The starting design was a 123-residue nanobody modelled against a bacterial STAS domain-containing protein. Its CDR3 loop lay along a target strand and reached the neighbouring loops and helices, while CDR2 rested near the end of a helix.

Target sequence: MVSITCEEHDGVIVMSVDGEFFLDSIDYAEEMWKKQVAKRPKVIGINCKNIKFVDSSAIGILVKFLHSAMRAHIEMIIYDLSGTILNVFKTAKLGNFFNIMNGKQFEKIYLQQGRRGPHKK

Starting nanobody: QVQLVESGGGLVQAGGSLRLSCAASGFTSSIKIMGWYRQAPGKEREFVAAINVIEGYTYYADSVKGRFTISRDNAKNTVYLQMNSLKPEDTAVYYCAVSTNFLFRHAENYDYWGQGTQVTVSS

Predicted starting complex, target first:
């Protein structure tokens, strides 16, 4: 089972997923996804840093989310996949299908709100 | 690895039309998004339009919706920007760009850029 927390950052929503992402989590994950899409963000980042395991049903719902995001003109980004899970995505050629990045890259592009340079904006 | 050649820029009267073209060559099988950006003197480069070449979704900046249409030649790696009802504020260098992921809103996510073509709209 996973826990999911959501944070808003000026048109960017971060869904942080923690735990074991299996069949028993699919309905909950989809409910949470729909709630975020309804807010009409520009971007939804899926923070995967604390995902321990995934199965085929978790991969399947992530594909469903990607198509949902495309229809809604939302950029869906998966970030901080563990090395083991990232290798599963690469071997299955899902890396060419999903937008995957590390958390530092995601923060730099999408989460610069806490950074205060004199002329950054 | 991917080369982009823009064409179709020029001088046009306000209310007129232009059609920009961008032909991609090289390692084009990785392209997922083709888009247009523009930059006016003294301003930052801004998003204009993009097309998802896999799914066919199109995206537009609010300032060009209803006036500009992005399209793609299915037989070629060529994207077009039909610009109608042109205004002096559309004057800019227009850049073609491609992304190898499905991200279209931020220029940092585009991997290859053309050299740009000038569009000038006279009043």
């Amino acid at each position: 089972m996973v826990s999911i927390t959501c944070e808003e950052h000026d048109g960017v929503i971060v869904m942080s997923v923690d735990g074991e992402f299996f069949l028993d989590s699919i309905d909950y994950a989809e409910e949470m996804w729909k709630k975020q899409v309804a807010k009409r963000p520009k971007v939804i980042g899926i923070n995967c840093k604390n995902i321990k395991f995934v199965d085929s049903s978790a991969i399947g719902i992530l594909v469903k989310f990607l198509h949902s995001a495309m229809r809604a003109h939302i950029e869906m980004i998966i970030y901080d996949l563990s090395g083991t899970i990232l290798n599963v995505f690469k071997t299955a050629k899902l890396g060419n299908f999903f937008n995957i990045m590390n958390g530092k890259q995601f923060e730099k592009i999408y989460l610069q709100q806490g950074r205060r340079g004199p002329h950054k904006k | 690895q991917v080369q982009l050649v823009e064409s179709g820029g020029g001088l046009v009267q306000a209310g007129g039309s232009l059609r920009l073209s961008c032909a991609a060559s090289g390692f084009t099988s990785s392209i997922k998004i083709m888009g247009w950006y523009r930059q006016a003197p003294g301003k930052e480069r801004e998003f204009v339009a993009a097309i998802n070449v896999i799914e066919g979704y199109t995206y537009y900046a609010d300032s060009v919706k209803g006036r500009f249409t992005i399209s793609r030649d299915n037989a070629k790696n060529t994207v077009y920007l039909q610009m109608n009802s042109l205004k002096p504020e559309d004057t800019a260098v227009y850049y073609c760009a491609v992304s190898t992921n499905f991200l279209f809103r931020h220029a940092e996510n585009y991997d290859y850029w053309g050299q740009g073509t000038q569009v000038t709209v006279s009043s």

Residues are numbered sequentially along each chain, not by an antibody scheme. In CDR2, Tyr57 lay against target Met70 and Arg71, and Tyr59 against target His73. In CDR3, Phe102 through Arg105 formed the centre of the interface, with backbone hydrogen bonds to target Asn99 and Glu75 and a salt bridge from Arg105 to that glutamate. Binder His106 and Asn109 met a second target helix, around Tyr110. All structures and effects on binding described here were computed, not measured.

## Mutant 1: Tyr59Ser

After Tyr59Ser, the binder showed a large loss in predicted affinity relative to the starting design. The tyrosine had rested against target His73, and the mutant could not be placed reliably on the target. Serine was probably too small to replace the ring.

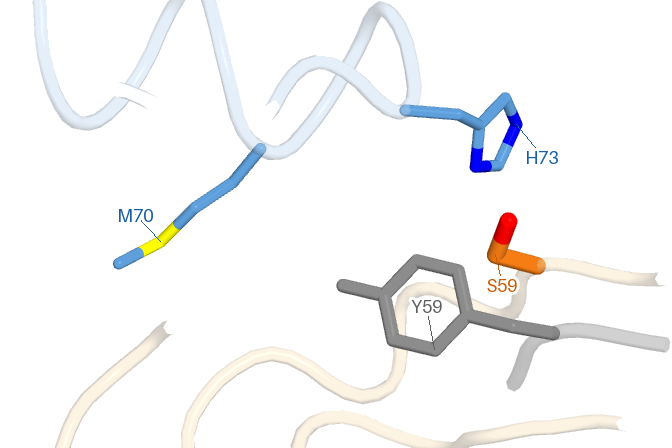
Tyr59Ser, with the old side chain in gray, the new one in orange, and target Met70 and His73 in blue. Throughout, dashed lines are the polar contacts of just the one model drawn; the text follows the consensus of the predictions, so the two can differ.

## Mutant 2: Thr100Lys

Incorporating Thr100Lys raised predicted affinity, and this mutant became the working design. Neither threonine nor lysine touched the target consistently, and binder Phe102 lost its contact with target Phe97, so the contacts did not explain the gain.

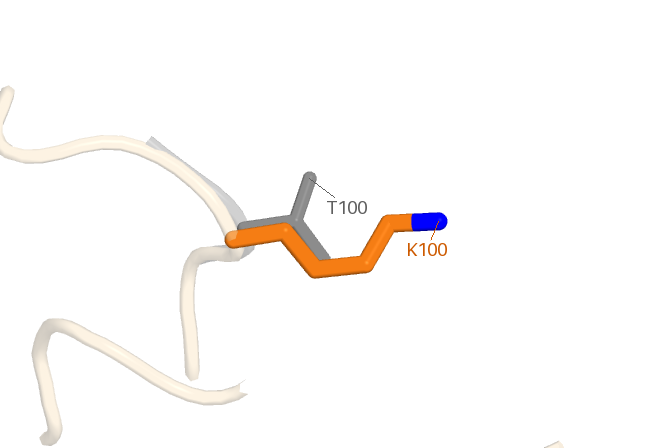
Thr100Lys, with no target residue near enough to be drawn.

## Mutant 3: Tyr59His + Phe102Ile

With Tyr59His + Phe102Ile, the modelled interaction was less favourable than in the working design, and the pair was dropped. His59 stayed against target His73 and added a hydrogen bond to it. Ile102 kept target Met70 and reached Leu66, but lacked the backbone hydrogen bond to target Asn99. Binder His106 and Glu108 also lost touch with target Ile109. The CDR3 losses may have outweighed the new contacts.

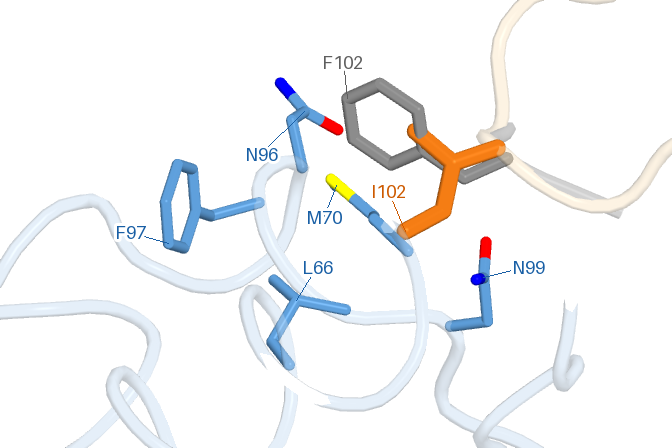
Phe102Ile among target Leu66, Met70, Asn96, Phe97 and Asn99.

## Mutant 4: Tyr59Arg + Phe102Ile

When Tyr59Arg + Phe102Ile was introduced into the working design, predicted binding weakened sharply. No dependable binding arrangement remained once the rings facing target His73 and Met70 were replaced. This mutant differed from the previous one only at position 59, suggesting that flexible, charged arginine suited the site less than histidine did.

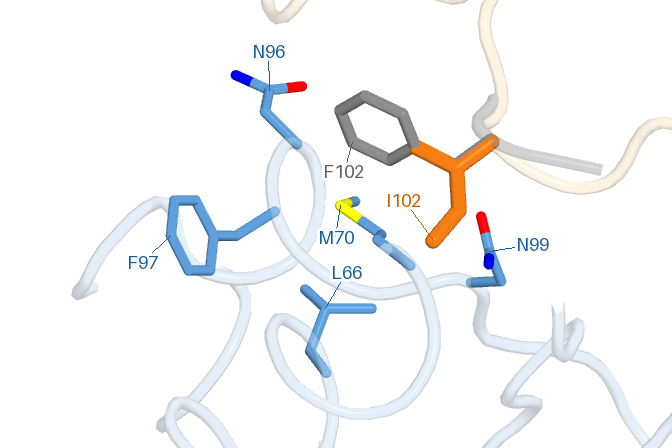
Phe102Ile laid onto the earlier design's pose, near target Leu66, Met70, Phe97 and Asn99.

## Mutant 5: Tyr57Ser + Arg105Lys

Binding under Tyr57Ser + Arg105Lys was predicted to be severely impaired, and the binder's position became uncertain. Arg105 had paired with target Glu75 while hydrogen bonding to the backbones of target Lys42 and His73. Lysine keeps the charge but lacks the branched guanidinium group that can serve several partners. Serine also offered less surface to target Met70 and Arg71, so either mutation could have been responsible.

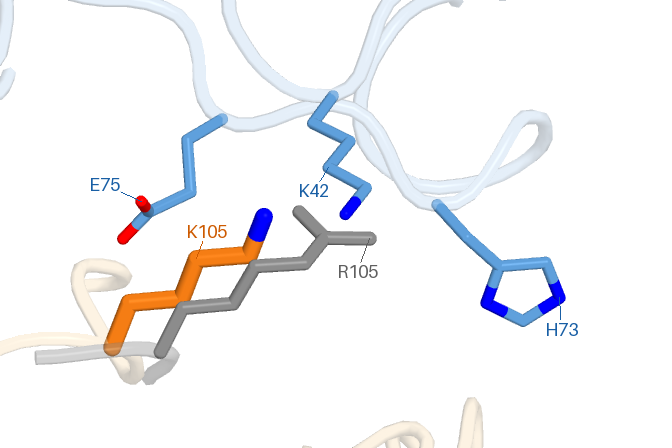
Arg105Lys beside target Lys42, His73 and Glu75.

## Mutant 6: Phe102Leu + His106Gln

Phe102Leu + His106Gln, applied to the working design, yielded a much looser predicted binder with no well-defined placement. Phe102 had touched target Met70, and His106 had lain against target Ile109 and Tyr110. Losing flat rings at both sites may have unsettled CDR3, though the two effects could not be separated.

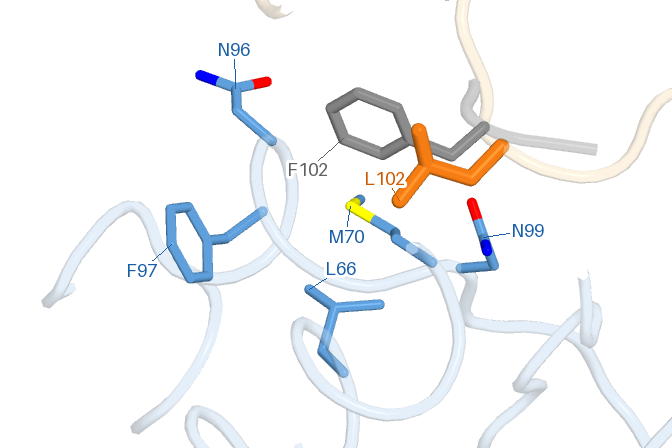
Phe102Leu laid onto the earlier design's pose, near target Leu66, Met70, Phe97 and Asn99.

## Mutant 7: Asn109Phe

After Asn109Phe, computed affinity fell below that of the working design. Asparagine had hydrogen bonded to target Tyr110, whereas phenylalanine spread across target Met101, Ile109 and Tyr110. The broader nonpolar contact apparently did not repay the loss of a well-placed polar one.

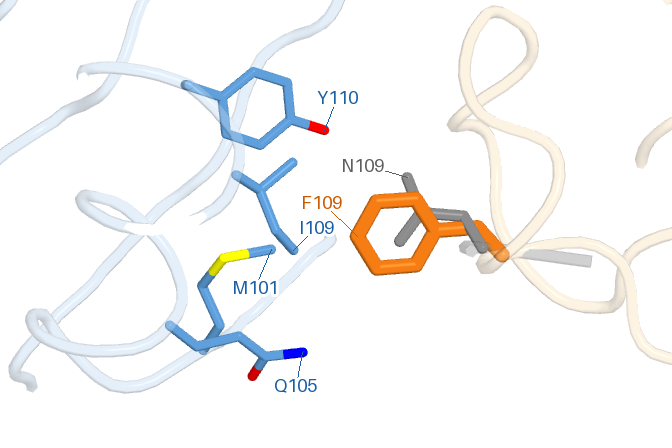
Asn109Phe with target Met101, Gln105, Ile109 and Tyr110.

## Mutant 8: Phe104Trp

Incorporating Phe104Trp boosted predicted affinity, and it joined Thr100Lys in the working design. Tryptophan retained phenylalanine's contact and backbone hydrogen bond with target Glu75 and extended over target His73 and Ile74. The larger ring plausibly covered more surface without disturbing that bond, although binder Glu108 lost contact with target Ile109.

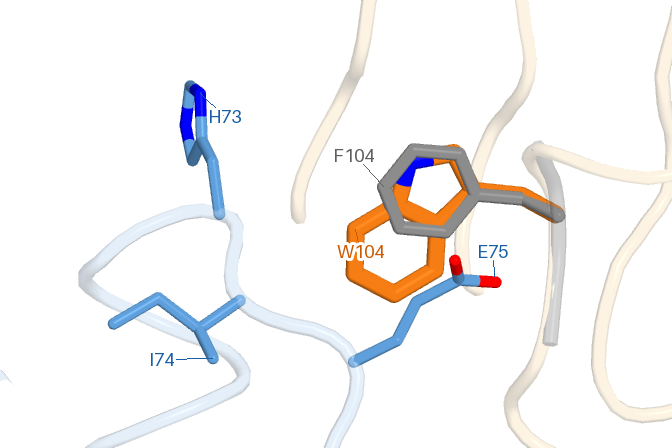
Phe104Trp alongside target His73, Ile74 and Glu75.

## Mutant 9: Trp104His

With Trp104His, the modelled interaction was strongly disfavoured. Tryptophan had spanned target His73 to Glu75, but the histidine mutant gave no trustworthy complex. A smaller, more polar ring seemed unable to cover this stretch.

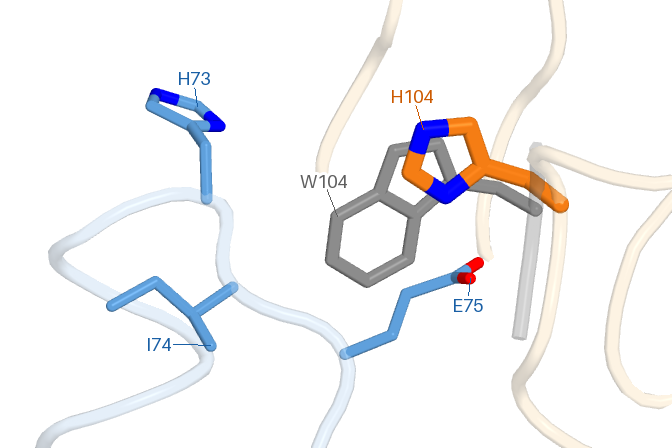
Trp104His alongside target His73, Ile74 and Glu75.

## Mutant 10: Tyr59His

When Tyr59His alone was introduced into the working design, predicted binding weakened. By this stage, Tyr59 both touched target His73 and hydrogen bonded to the backbone of target Met70. Histidine kept the His73 contact but bonded to that residue instead. Tyrosine's longer reach to the target backbone may have been its advantage.

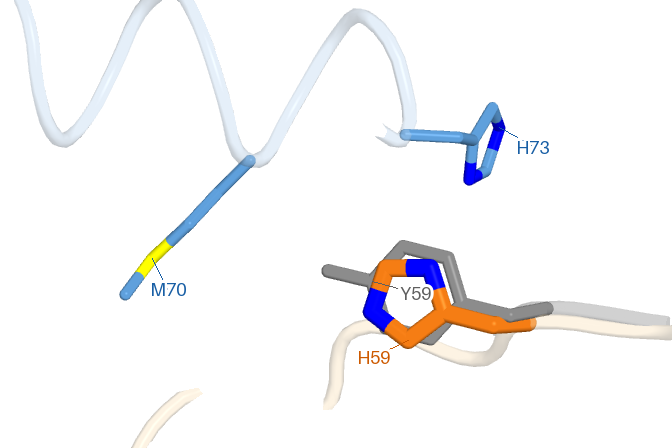
Tyr59His next to target Met70 and His73.

## Mutant 11: Asn101Leu + Phe102Tyr

Binding under Asn101Leu + Phe102Tyr was predicted to improve, and both mutations entered the working design. Asn101 had only grazed target Asn99, whereas leucine settled against it. Tyr102 preserved the contact with target Met70 and the backbone hydrogen bond to Asn99, and binder Glu108 regained target Ile109. A closer fit around Asn99 was a plausible cause, but neither mutation was tested alone.

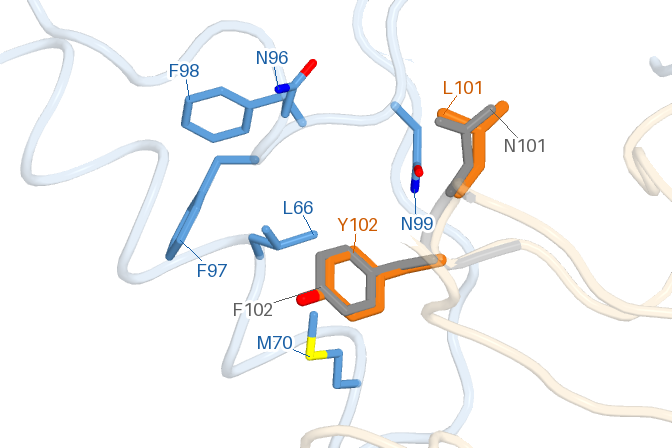
Asn101Leu + Phe102Tyr with target Leu66, Met70 and Asn96 through Asn99.

## Mutant 12: Tyr57Arg

Tyr57Arg, applied to the working design, yielded a looser predicted binder. Arginine kept tyrosine's contact with target Met70 but not with Arg71, perhaps because like charges repel. Binder Tyr102 shifted from target Met70 to Asn96 and Phe97, while binder Lys32 and Tyr59 lost their hydrogen bonds to the target backbone.

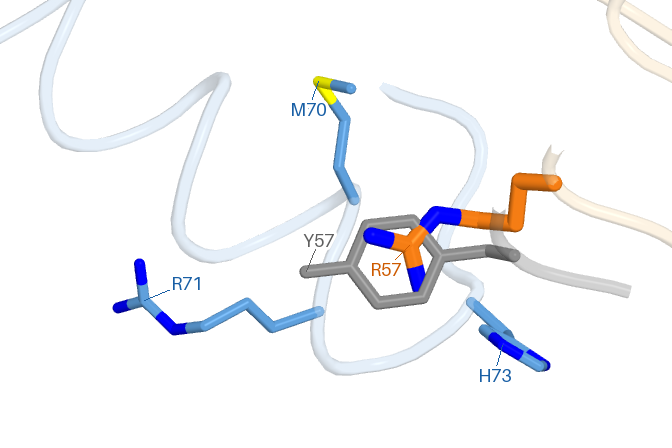
Tyr57Arg near target Met70, Arg71 and His73.

## Mutant 13: His106Trp

After His106Trp, predicted affinity dropped far below that of the working design. Tryptophan kept target Tyr110 but exchanged target Ile109 for Val43. Binder Lys32, Tyr59 and Arg105 lost hydrogen bonds to the backbones of target Asn96, Met70 and Lys42, respectively. Such scattered losses suggested that the bulky ring had shifted the whole binder.

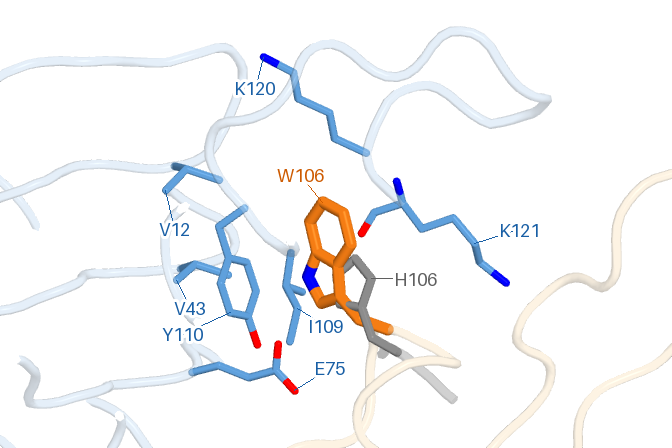
His106Trp with nearby target residues, including Val43, Glu75, Ile109 and Tyr110.

## Mutant 14: Tyr57Ile

Incorporating Tyr57Ile left predicted affinity about the same, and the working design kept tyrosine. Isoleucine maintained the contacts with target Met70 and Arg71, and binder Glu55 gained a hydrogen bond to target His67. Uncharged bulk therefore seemed to matter more here than an aromatic ring.

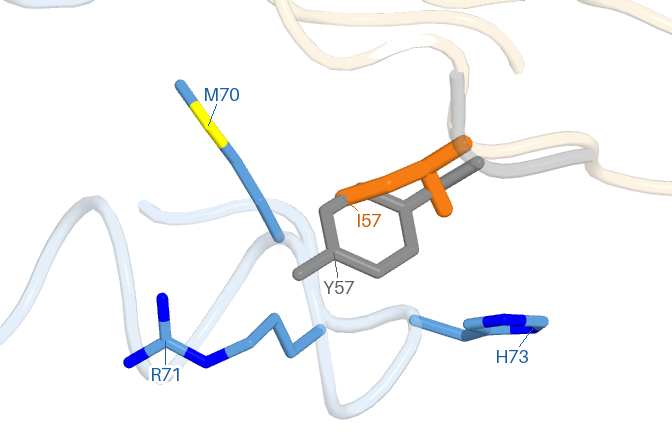
Tyr57Ile near target Met70, Arg71 and His73.

## Mutant 15: Leu103Tyr

With Leu103Tyr, the modelled interaction was far less favourable. Leucine had nestled among target Glu75, Ile77 and Asn99. Tyrosine kept the latter two but touched target Met101 instead of Glu75, and binder Arg105 lost its salt bridge. The larger side chain probably disturbed the neighbouring charge pair.

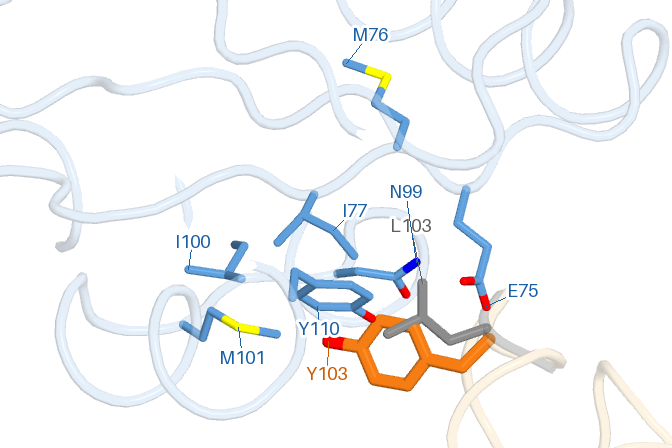
Leu103Tyr with nearby target residues, including Glu75, Ile77, Asn99 and Met101.

## Mutant 16: Trp104Lys

When Trp104Lys was introduced into the working design, predicted binding weakened greatly, and no reliable placement emerged. Although acidic target Glu75 lay nearby, a positive charge apparently could not substitute for a broad ring over target His73 to Glu75.

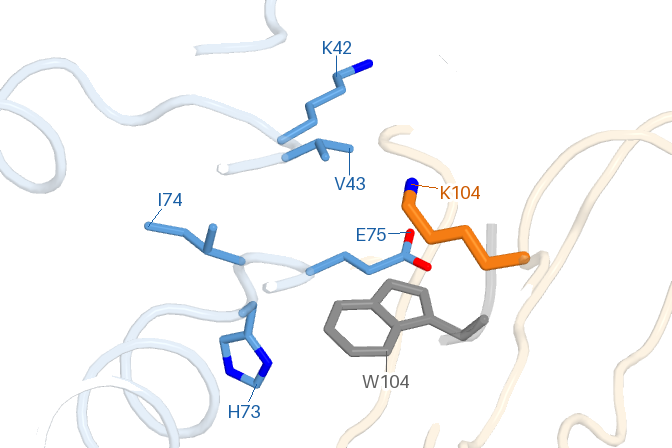
Trp104Lys with target Lys42, Val43, His73, Ile74 and Glu75.

## The resulting design

The best design carried Thr100Lys + Asn101Leu + Phe102Tyr + Phe104Trp, all in CDR3. It was predicted to bind far better than the starting nanobody, and its interface was modelled with confidence.

Final sequence: QVQLVESGGGLVQAGGSLRLSCAASGFTSSIKIMGWYRQAPGKEREFVAAINVIEGYTYYADSVKGRFTISRDNAKNTVYLQMNSLKPEDTAVYYCAVSKLYLWRHAENYDYWGQGTQVTVSS

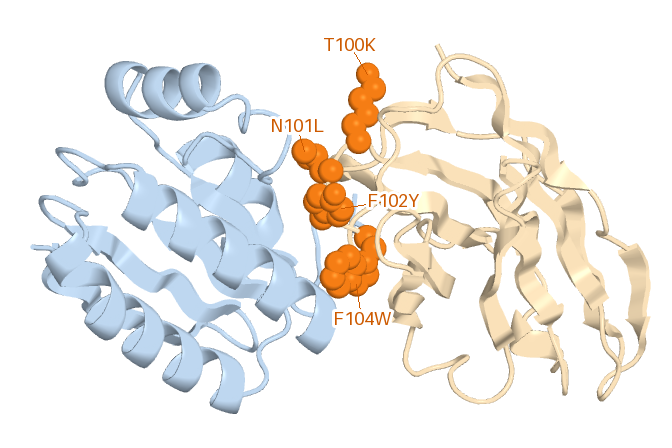
The whole final complex, with the target pale blue, the binder pale orange and the side chains that differ from the start as orange spheres.

Against this target, the predictions favoured a CDR3 held by backbone hydrogen bonds to target Glu75 and Asn99. On the binder, they preferred a broad aromatic ring at 104, ideally tryptophan, and compact, hydrophobic leucine at 103. Modestly sized His106 and hydrogen-bonding Asn109 suited the helix bearing target Tyr110. Leu101, an aromatic residue at 102 and salt-bridging Arg105 were also favoured, though only on the evidence of paired mutations, and Lys100 helped for no visible structural reason. In CDR2, the predictions favoured tyrosine at 59 and uncharged bulk, either tyrosine or isoleucine, at 57.

They argued against placing a positive charge beside target Arg71, putting histidine or lysine at binder position 104, or introducing large rings at 103, 106 or 109. Added bulk was favoured where it extended contact while leaving the existing hydrogen bonds and salt bridge intact.